Designing an antibody against a phage-related DNA binding protein

The surface this antibody Fv covers is largely helical, with a lysine-rich stretch running into a loop beside a patch of polar and hydrophobic side chains. It belongs to a phage-related DNA binding protein from Lactobacillales. All structures and binding effects here are computed estimates that experiments would need to confirm.

Target: MLVNLINEKKNKKITSKQIANLLNTREATISDKLNGKSRFSFDEAITIQKVFFPEYKLEYLFKHDE

Starting design: VH: QVQLKQSGPGLVAPSQSLSITCTVSGFSMKYYSVSWVRQPPGKGLEWLGVIDNNGDTDYNSALKSRLTISKDNSKSQVFLKMNSLQSEDTARYYCASSVSGLRRLDYWGQGTSVTVSA VL: DVLMTQSPLSLPVSLGDQASISCRSSQSLVDDDGFDNLEWYLQKPGQSPKLLIYKADVRRSGVPNRFSGSGSGTDFTLKISRVEAEDLGVYYCFQTRQAPLTFGGGTKLEIK

The predicted pose of the binder on its target:
């Protein structure tokens, strides 16, 4: 579970739908990746950070809770 | 940092066309949408339309028949074209941008003053 | 189309005063995710508009905390707790719930 990304997403009122549109994928796929059921690729993680969270470090946002 | 710089004519004859270019730097147009907004002298703001990161457009229905928004991602340019200009189209025209899908206007160009006169 | 109504049209203040600007929409601005699609912009004289607040109450990064947004549905308020000279200009609300996207008529914040 990507606890930091989920929290910062909430603080900015960014939806899983908006991330799915950015990555040209389905909202369910984003939900699975946020919850740790599957993983974001490195390119996906960089794109999310660069576009929505440029003020945060990549390692902070994509730290797995475990 | 994100910057939007505008170019285009300042004076246009009635019934002619307006073309304004918005040149974007500091972000990839693959992720950002660009909107156009105008402001008649001494009046409020009017949203004209948007082109998203995929090239899909949405227009103010009142102006849709006269309005074309297009882009060239390789040149980082977005274009506004408006046909059949009348005196009521005299305004400062802005381009503004944000991450595609947010619909907010995070970054604004300096504006292009357009006067329609005989 | 969603009609956006601002009041007052002009708001004379002294520096250091609290200011309050109202915006009402003809339709609910709440989206399917439960967020109010309402924004506040400031246009200082001779400048382009600048985004202050989005989603009704989220300050854009770099906006002073003396600016706050509140409200939900159709009724929204922008408050400035202590007006400074740099805050003077015209404030616009803007709805992004439904195309065409529409601005309010503006509220001019000016010195008494």
């Amino acid at each position: 579970m990507l606890v930091n990304l989920i929290n910062e997403k909430k603080n900015k009122k960014i939806t899983s739908k908006q991330i799915a549109n950015l990555l040209n994928t389905r909202e369910a796929t984003i939900s699975d990746k946020l919850n740790g059921k599957s993983r974001f690729s490195f390119d996906e993680a960089i794109t999310i950070q660069k576009v929505f969270f440029p003020e945060y470090k990549l390692e902070y946002l994509f730290k797995h809770d475990e | 940092q994100v910057q939007l710089k505008q170019s285009g004519p300042g004076l246009v004859a009635p019934s002619q066309s307006l073309s304004i270019t918005c040149t974007v730097s500091g972000f990839s147009m693959k992720y950002y949408s660009v909107s156009w907004v105008r402001q008649p002298p001494g009046k409020g703001l009017e949203w004209l339309g948007v082109i998203d990161n995929n090239g899909d457009t949405d227009y103010n229905s009142a102006l849709k028949s006269r309005l074309t928004i297009s882009k060239d991602n390789s040149k980082s340019q977005v274009f506004l074209k408006m046909n059949s200009l009348q005196s009521e189209d005299t305004a400062r025209y802005y381009c503004a941008s944000s991450v595609s899908g947010l619909r907010r206007l995070d970054y604004w160009g300096q504006g292009t003053s357009v006067t329609v006169s005989a | 189309d969603v009609l956006m109504t601002q009041s007052p049209l002009s708001l004379p203040v002294s520096l250091g005063d609290q200011a309050s600007i109202s915006c009402r929409s003809s339709q609910s601005l709440v989206d399917d995710d439960g967020f109010d699609n309402l924004e506040w912009y400031l246009q200082k004289p001779g400048q382009s508009p600048k985004l202050l607040i989005y989603k009704a109450d989220v300050r854009r990064s770099g906006v002073p905390n003396r600016f706050s947004g509140s409200g939900s549905g159709t009724d929204f308020t922008l408050k400035i707790s202590r007006v400074e000279a740099e805050d003077l200009g015209v404030y616009y609300c803007f709805q992004t719930r439904q195309a065409p996207l529409t601005f309010g008529g503006g509220t001019k914040l000016e010195i008494k």

HC and LC denote the binder's heavy and light chains, each numbered sequentially. Each candidate is made from the current lead, initially the starting design, and compared with it.

Q: Are HC Gly101 to Gln, LC Arg60 to Tyr and LC Ser61 to Arg tolerated together? Gly101, in CDR-H3, grazes target Gln18; the other two, in CDR-L2, make no lasting contact.

A: Yes, predicted affinity even improves, and this becomes the current lead. Arg61 reaches target Pro54 and Glu55, Gln101 brushes target Asn21 and Leu22, and Tyr60 stays uninvolved. Longer side chains may widen the interface, though no single change can take the credit.

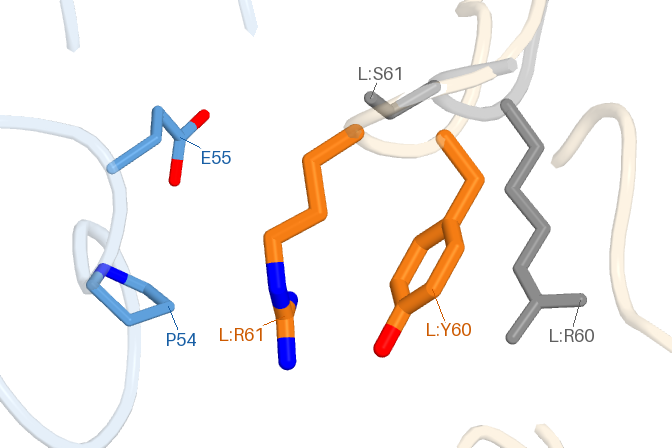
LC Ser61 to Arg and Arg60 to Tyr with target Pro54 and Glu55, showing old side chains in gray, new in orange and the target in blue. In every panel, a dashed line is a polar contact in that particular model; some don't hold up in repeat predictions, and the text doesn't count them.

Q: Is HC Arg104 to Tyr favourable or unfavourable? This CDR-H3 arginine has no stable contact with the target.

A: Favourable, by prediction, and the change is carried forward. Tyrosine makes no stable contact either, so the contacts leave the gain unexplained. Shedding positive charge might suit a lysine-rich target.

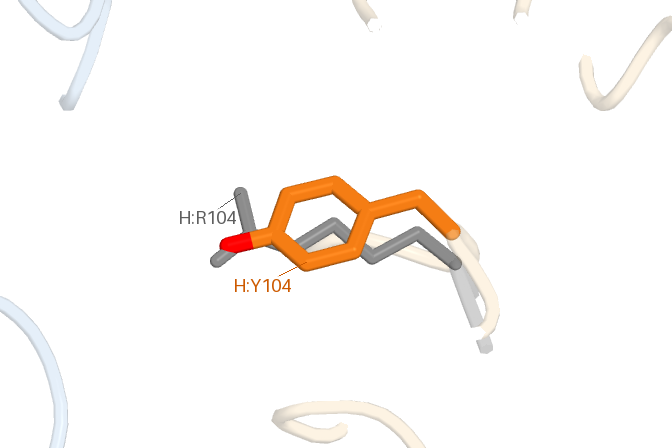
HC Arg104 to Tyr, with no target residue close enough to draw.

Q: Does combining HC Tyr32 to Thr, HC Leu102 to Ile and LC Lys55 to His damage binding? Tyr32, in CDR-H1, skims target Lys50 and Val51, while Leu102 rests on target Phe52. Lys55 lies against target Lys13 and hydrogen-bonds to it through its own backbone.

A: It does; predicted binding suffers badly. The model cannot place this candidate reliably, so the blame cannot be divided.

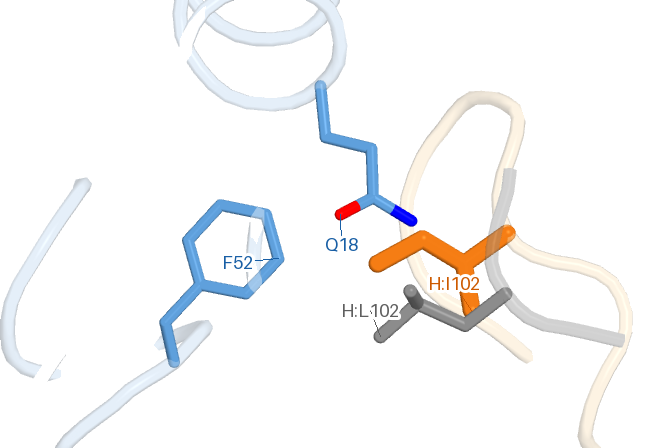
HC Leu102 to Ile with target Gln18 and Phe52.

Q: Suppose HC Tyr32 to Met is introduced alone, replacing the ring that skims target Lys50 and Val51. What happens to binding?

A: Probably little change, so the current lead stays. Methionine loses touch with the target, but HC Phe27 now meets those same residues and may compensate.

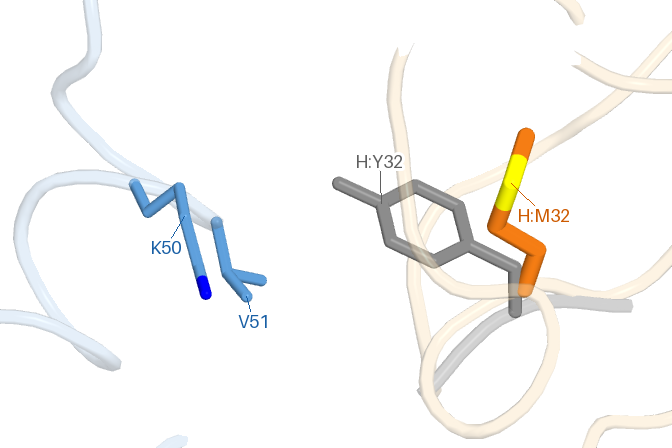
HC Tyr32 to Met with target Lys50 and Val51.

Q: Are HC Leu102 to Ile, LC Phe35 to Ile and LC Lys55 to Arg tolerated? Leu102 touches target Phe52, while Phe35, in CDR-L1, and Lys55 flank target Lys13.

A: No, much of the predicted affinity is lost. Ile102 still meets Phe52, and Arg55 hydrogen-bonds to target Gln18 and the Lys13 backbone, but Ile35 hardly reaches Lys13. Losing a flat ring against the lysine's hydrocarbon stem may contribute.

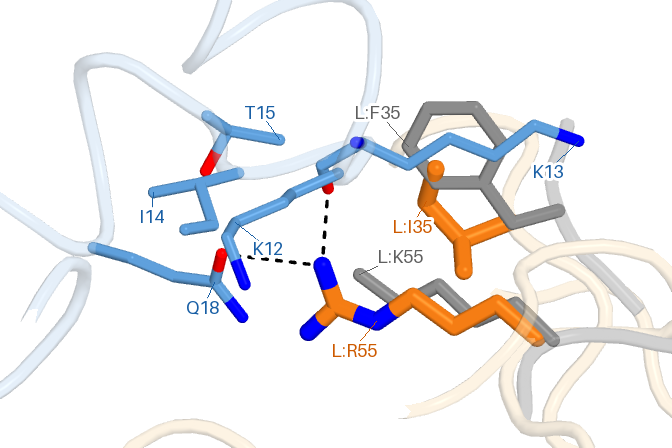
LC Lys55 to Arg and Phe35 to Ile with target Lys13, Thr15 and Gln18.

Q: Is HC Leu102 to Phe, at the contact with target Phe52, favourable or unfavourable?

A: Neither; it looks neutral in the model and is not kept. The ring retains Phe52 and adds target Gln18, suggesting room for a larger hydrophobic group but little reward for it.

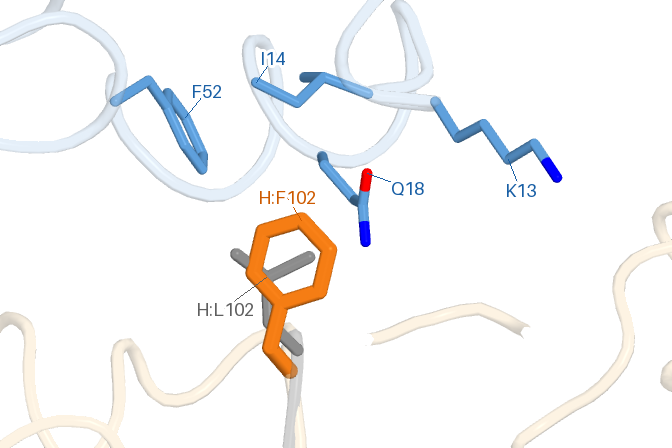
HC Leu102 to Phe with target Gln18 and Phe52.

Q: Does HC Asn54 to Asp damage binding? This CDR-H2 residue has no regular partner on the target.

A: It doesn't; computed binding is stable, and the current lead stands. Aspartate finds no partner either, so its charge is probably too remote to matter.

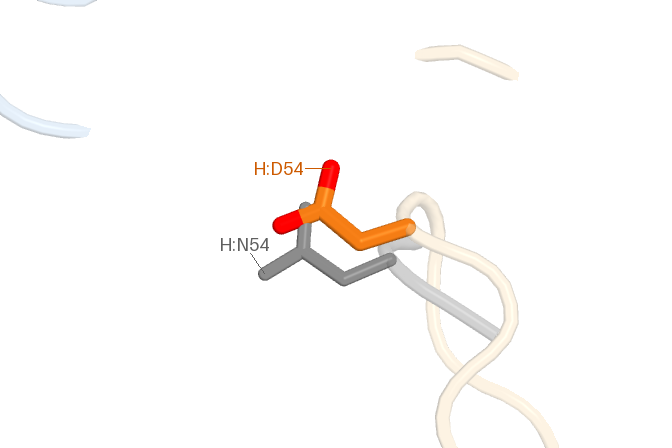
HC Asn54 to Asp, with no target residue near enough to show.

Q: Suppose LC Phe35 to Gln, Val58 to Trp and Arg61 to His arrive together. Phe35 touches target Lys13, Val58 touches target Lys12 and Lys13, and Arg61 meets target Pro54 and Glu55 near the like charge of Lys12. What happens?

A: Binding is predicted to weaken sharply, and no dependable arrangement emerges. Removing one ring beside Lys13 while adding a bulkier one may spoil the fit.

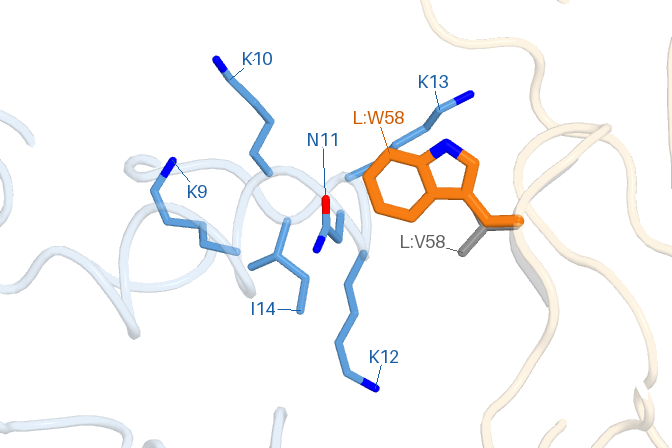
LC Val58 to Trp, overlaid on the earlier design's pose, with target Lys9 through Ile14.

Q: Are HC Gln101 to Asn, LC Phe35 to Asp and LC Lys55 to Trp tolerated? Gln101 leans on target Asn21, and the other two border target Lys13.

A: No, predicted affinity falls steeply, and the binder's placement becomes uncertain. Aspartate could in principle attract Lys13, but it gives up a nonpolar surface, while tryptophan may crowd the loop.

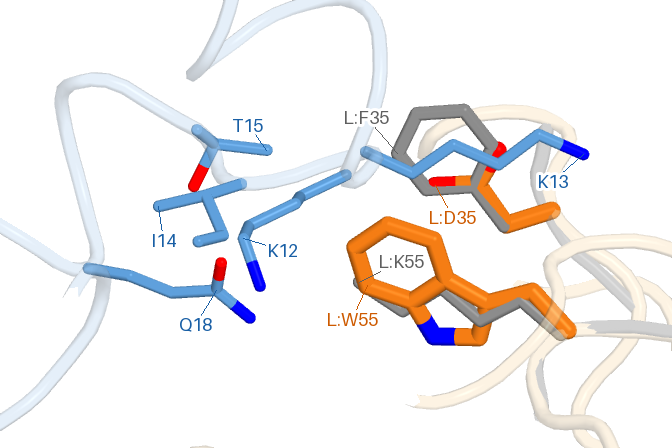
LC Lys55 to Trp and Phe35 to Asp, overlaid on the earlier design's pose, with target Lys12 through Thr15 and Gln18.

Q: Is the combination of HC Gln101 to Glu, LC Asp57 to Asn and LC Arg61 to Lys favourable or unfavourable? Gln101 contacts target Asn21, Asp57 forms a salt bridge with target Lys13, and Arg61 meets target Pro54 and Glu55.

A: Strongly unfavourable in the model. Glu101 touches target Gln18 and Asn21, Lys61 keeps only Glu55, and Asn57 offers Lys13 a neutral hydrogen bond. The missing salt bridge is a plausible cause, though it is not isolated here.

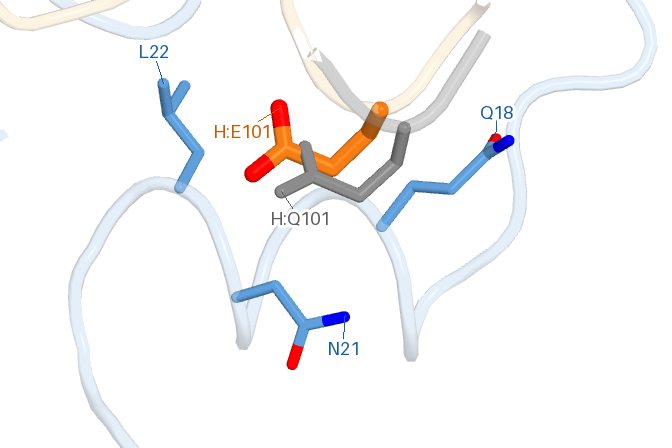
HC Gln101 to Glu with target Gln18, Asn21 and Leu22.

Q: Does HC Ser98 to Gly damage binding? This CDR-H3 serine makes no sustained contact with the target.

A: It doesn't; predicted binding improves, giving a new current lead. Glycine makes no contact itself, but HC Gln101 now hydrogen-bonds to target Asn21 and the Gln18 backbone, while LC Val58 lets go of target Lys12. Glycine's backbone freedom may let the loop present Gln101 better.

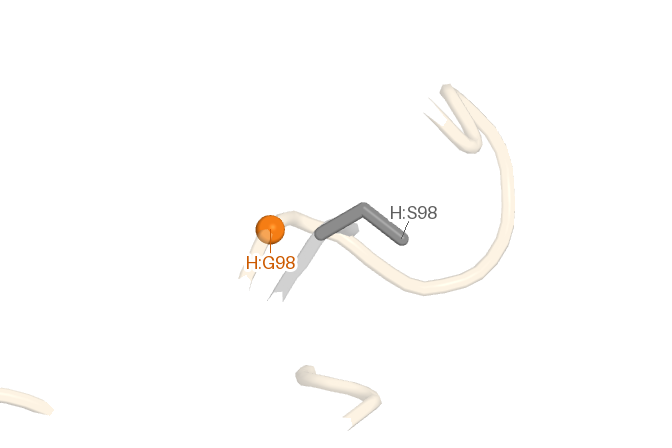
HC Ser98 to Gly, with no target residue in drawing range.

Q: Suppose LC Tyr54 to Val is introduced. This framework tyrosine hydrogen-bonds to the backbone of target Lys12. What happens to binding?

A: Little change is expected, and the candidate is set aside. Valine loses the contact, so that bond seems to add little, perhaps because water can take its place.

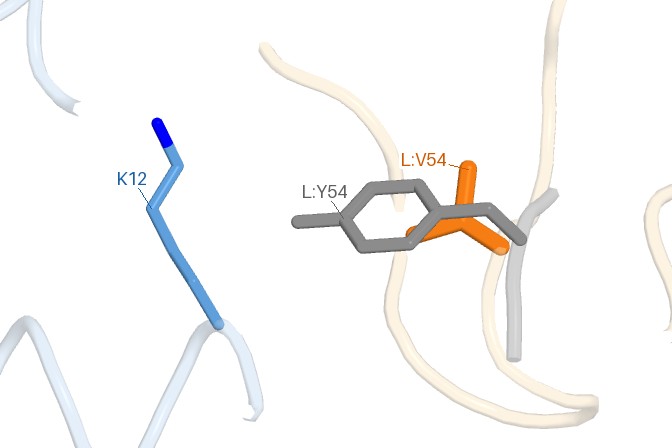
LC Tyr54 to Val with target Lys12.

Q: Is LC Lys55 to Arg tolerated on its own? The lysine lies along target Lys13 and bonds to it through its own backbone.

A: No, predicted affinity drops. Arginine stays against Lys13 and hydrogen-bonds to that residue's backbone. LC Phe35 gains target Thr15 and LC Val58 regains target Lys12, but HC Gln101 loses its bond to target Asn21. The larger charged group may nudge the whole binder.

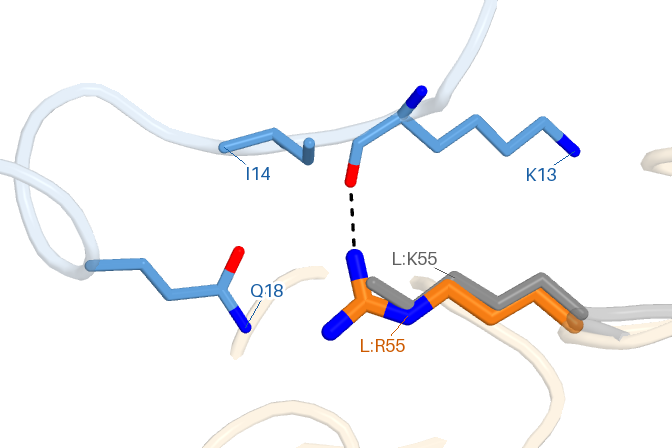
LC Lys55 to Arg with target Lys13, Ile14 and Gln18.

Q: Is HC Gln101 to His favourable or unfavourable? The glutamine now nestles against target Gln18 and hydrogen-bonds to both it and target Asn21.

A: Unfavourable, according to the prediction. Histidine touches Asn21 but makes none of those bonds, and new contacts from HC Leu102 to Gln18 and LC Val58 to target Lys12 do not make up the difference. A rigid ring probably cannot mimic the flexible amide.

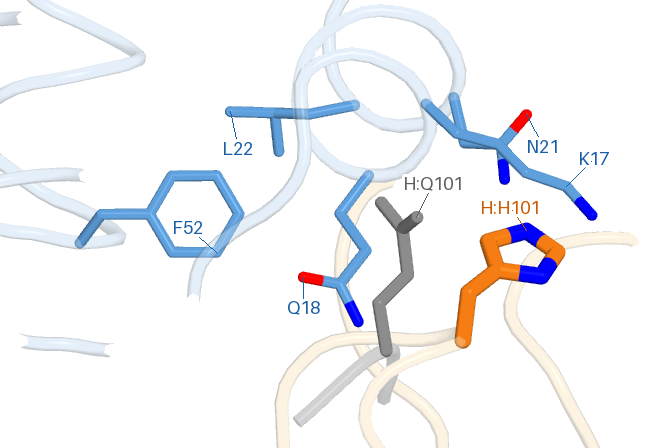
HC Gln101 to His with target Gln18, Asn21 and Leu22.

Q: Does combining HC Tyr31 to Ile, HC Tyr32 to Phe and LC Phe35 to Trp damage binding? Tyr31 spans target Leu22, Thr47 and Val51, Tyr32 skims target Lys50 and Val51, and Phe35 contacts target Lys13.

A: It does; modelled binding suffers. Ile31 keeps only Val51, Phe32 loses contact, and the bond from HC Gln101 to target Asn21 disappears. Trp35 adds target Thr15 and HC Phe27 reaches Val51, but these gains may not replace Tyr31's broad coverage.

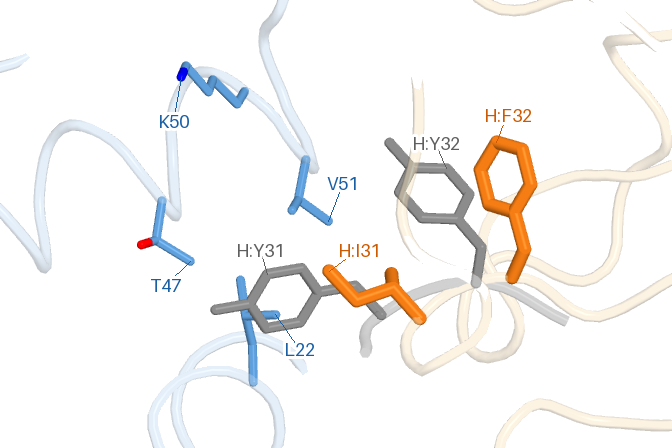
HC Tyr31 to Ile and Tyr32 to Phe with target Leu22, Thr47, Lys50 and Val51.

Q: Suppose HC Gln101 to Thr is introduced at the link to target Gln18 and Asn21. What happens to binding?

A: It would probably weaken a great deal. Threonine still touches Gln18 and bonds to it through its own backbone, but the bonds to Asn21 and the Gln18 backbone vanish. It seems too short to do glutamine's job.

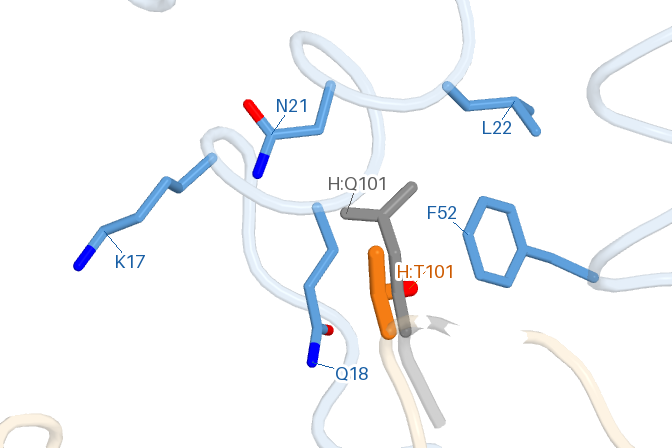
HC Gln101 to Thr with target Gln18, Asn21 and Leu22.

Q: Are HC Tyr32 to Phe, LC Phe35 to Leu and LC Asp57 to Lys tolerated? Tyr32 grazes target Lys50 and Val51, Phe35 rests against target Lys13, and Asp57 pairs with that lysine's charge.

A: No, the predicted loss is large. Leu35 keeps its contact, but Phe32 and Lys57 have none. LC Lys55 also releases Lys13, and HC Gln101 loses its bond to target Asn21. Turning attraction into repulsion beside Lys13 is a likely contributor.

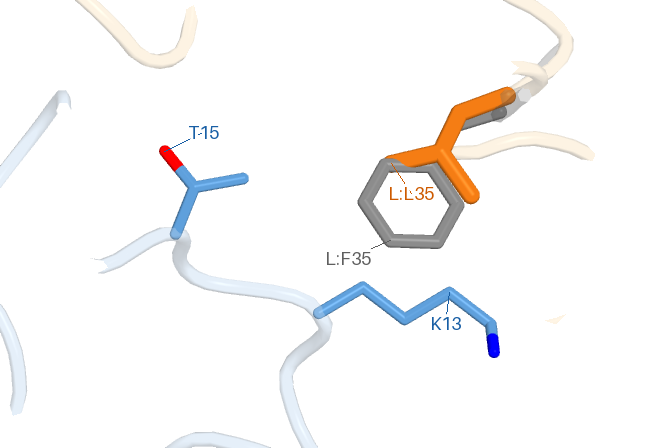
LC Phe35 to Leu with target Lys13 and Thr15.

Q: Is LC Val58 to Trp alone favourable or unfavourable? The valine sits against target Lys13.

A: Very unfavourable by prediction, with no trustworthy placement on the target. Tryptophan is probably too bulky here, which could also explain the earlier candidate containing it.

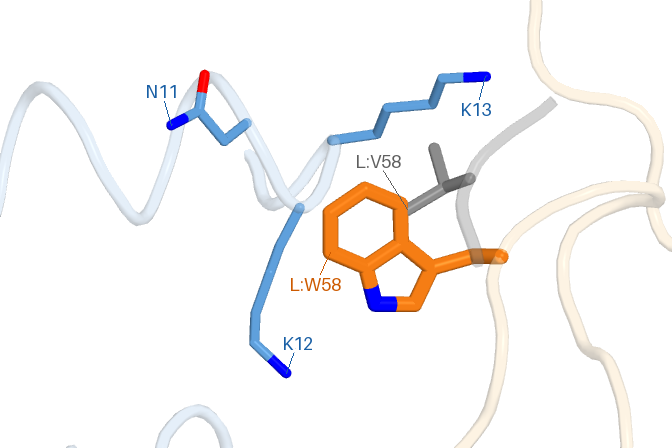
LC Val58 to Trp with target Asn11, Lys12 and Lys13.

The best design overall carries HC Ser98 to Gly, Gly101 to Gln and Arg104 to Tyr, plus LC Arg60 to Tyr and Ser61 to Arg. It is predicted to bind far better than the start, with moderate confidence in its interface.

Final design: VH: QVQLKQSGPGLVAPSQSLSITCTVSGFSMKYYSVSWVRQPPGKGLEWLGVIDNNGDTDYNSALKSRLTISKDNSKSQVFLKMNSLQSEDTARYYCASGVSQLRYLDYWGQGTSVTVSA VL: DVLMTQSPLSLPVSLGDQASISCRSSQSLVDDDGFDNLEWYLQKPGQSPKLLIYKADVRYRGVPNRFSGSGSGTDFTLKISRVEAEDLGVYYCFQTRQAPLTFGGGTKLEIK

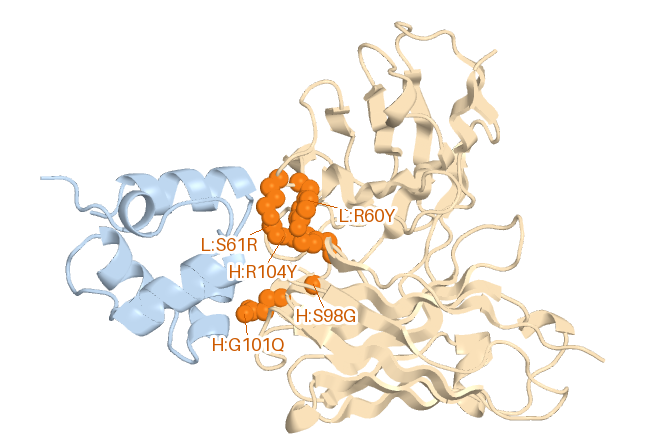
The final complex, with the target pale blue, the binder pale orange and side chains that differ from the start as orange spheres.

The predictions favor a close fit around target Lys13: a ring at LC 35, lysine at LC 55, an acid at LC 57 and a compact hydrophobic side chain at LC 58. The ring and the acid are less certain preferences, since neither is changed alone. At target Gln18 and Asn21, they favor glutamine's long, neutral amide at HC 101, apparently helped by glycine at HC 98.

The target's Leu22, Thr47, Val51 and Phe52 patch appears to want hydrophobic cover, supplied by HC Tyr31, Val99 and either leucine or phenylalanine at 102. At the edge, LC Arg61 reaches target Pro54 and Glu55, and away from the contacts, tyrosine is favored over arginine at HC 104. The predictions advise against great bulk at LC 58, arginine at LC 55, histidine or threonine at HC 101 and, more tentatively, giving up the salt bridge to target Lys13.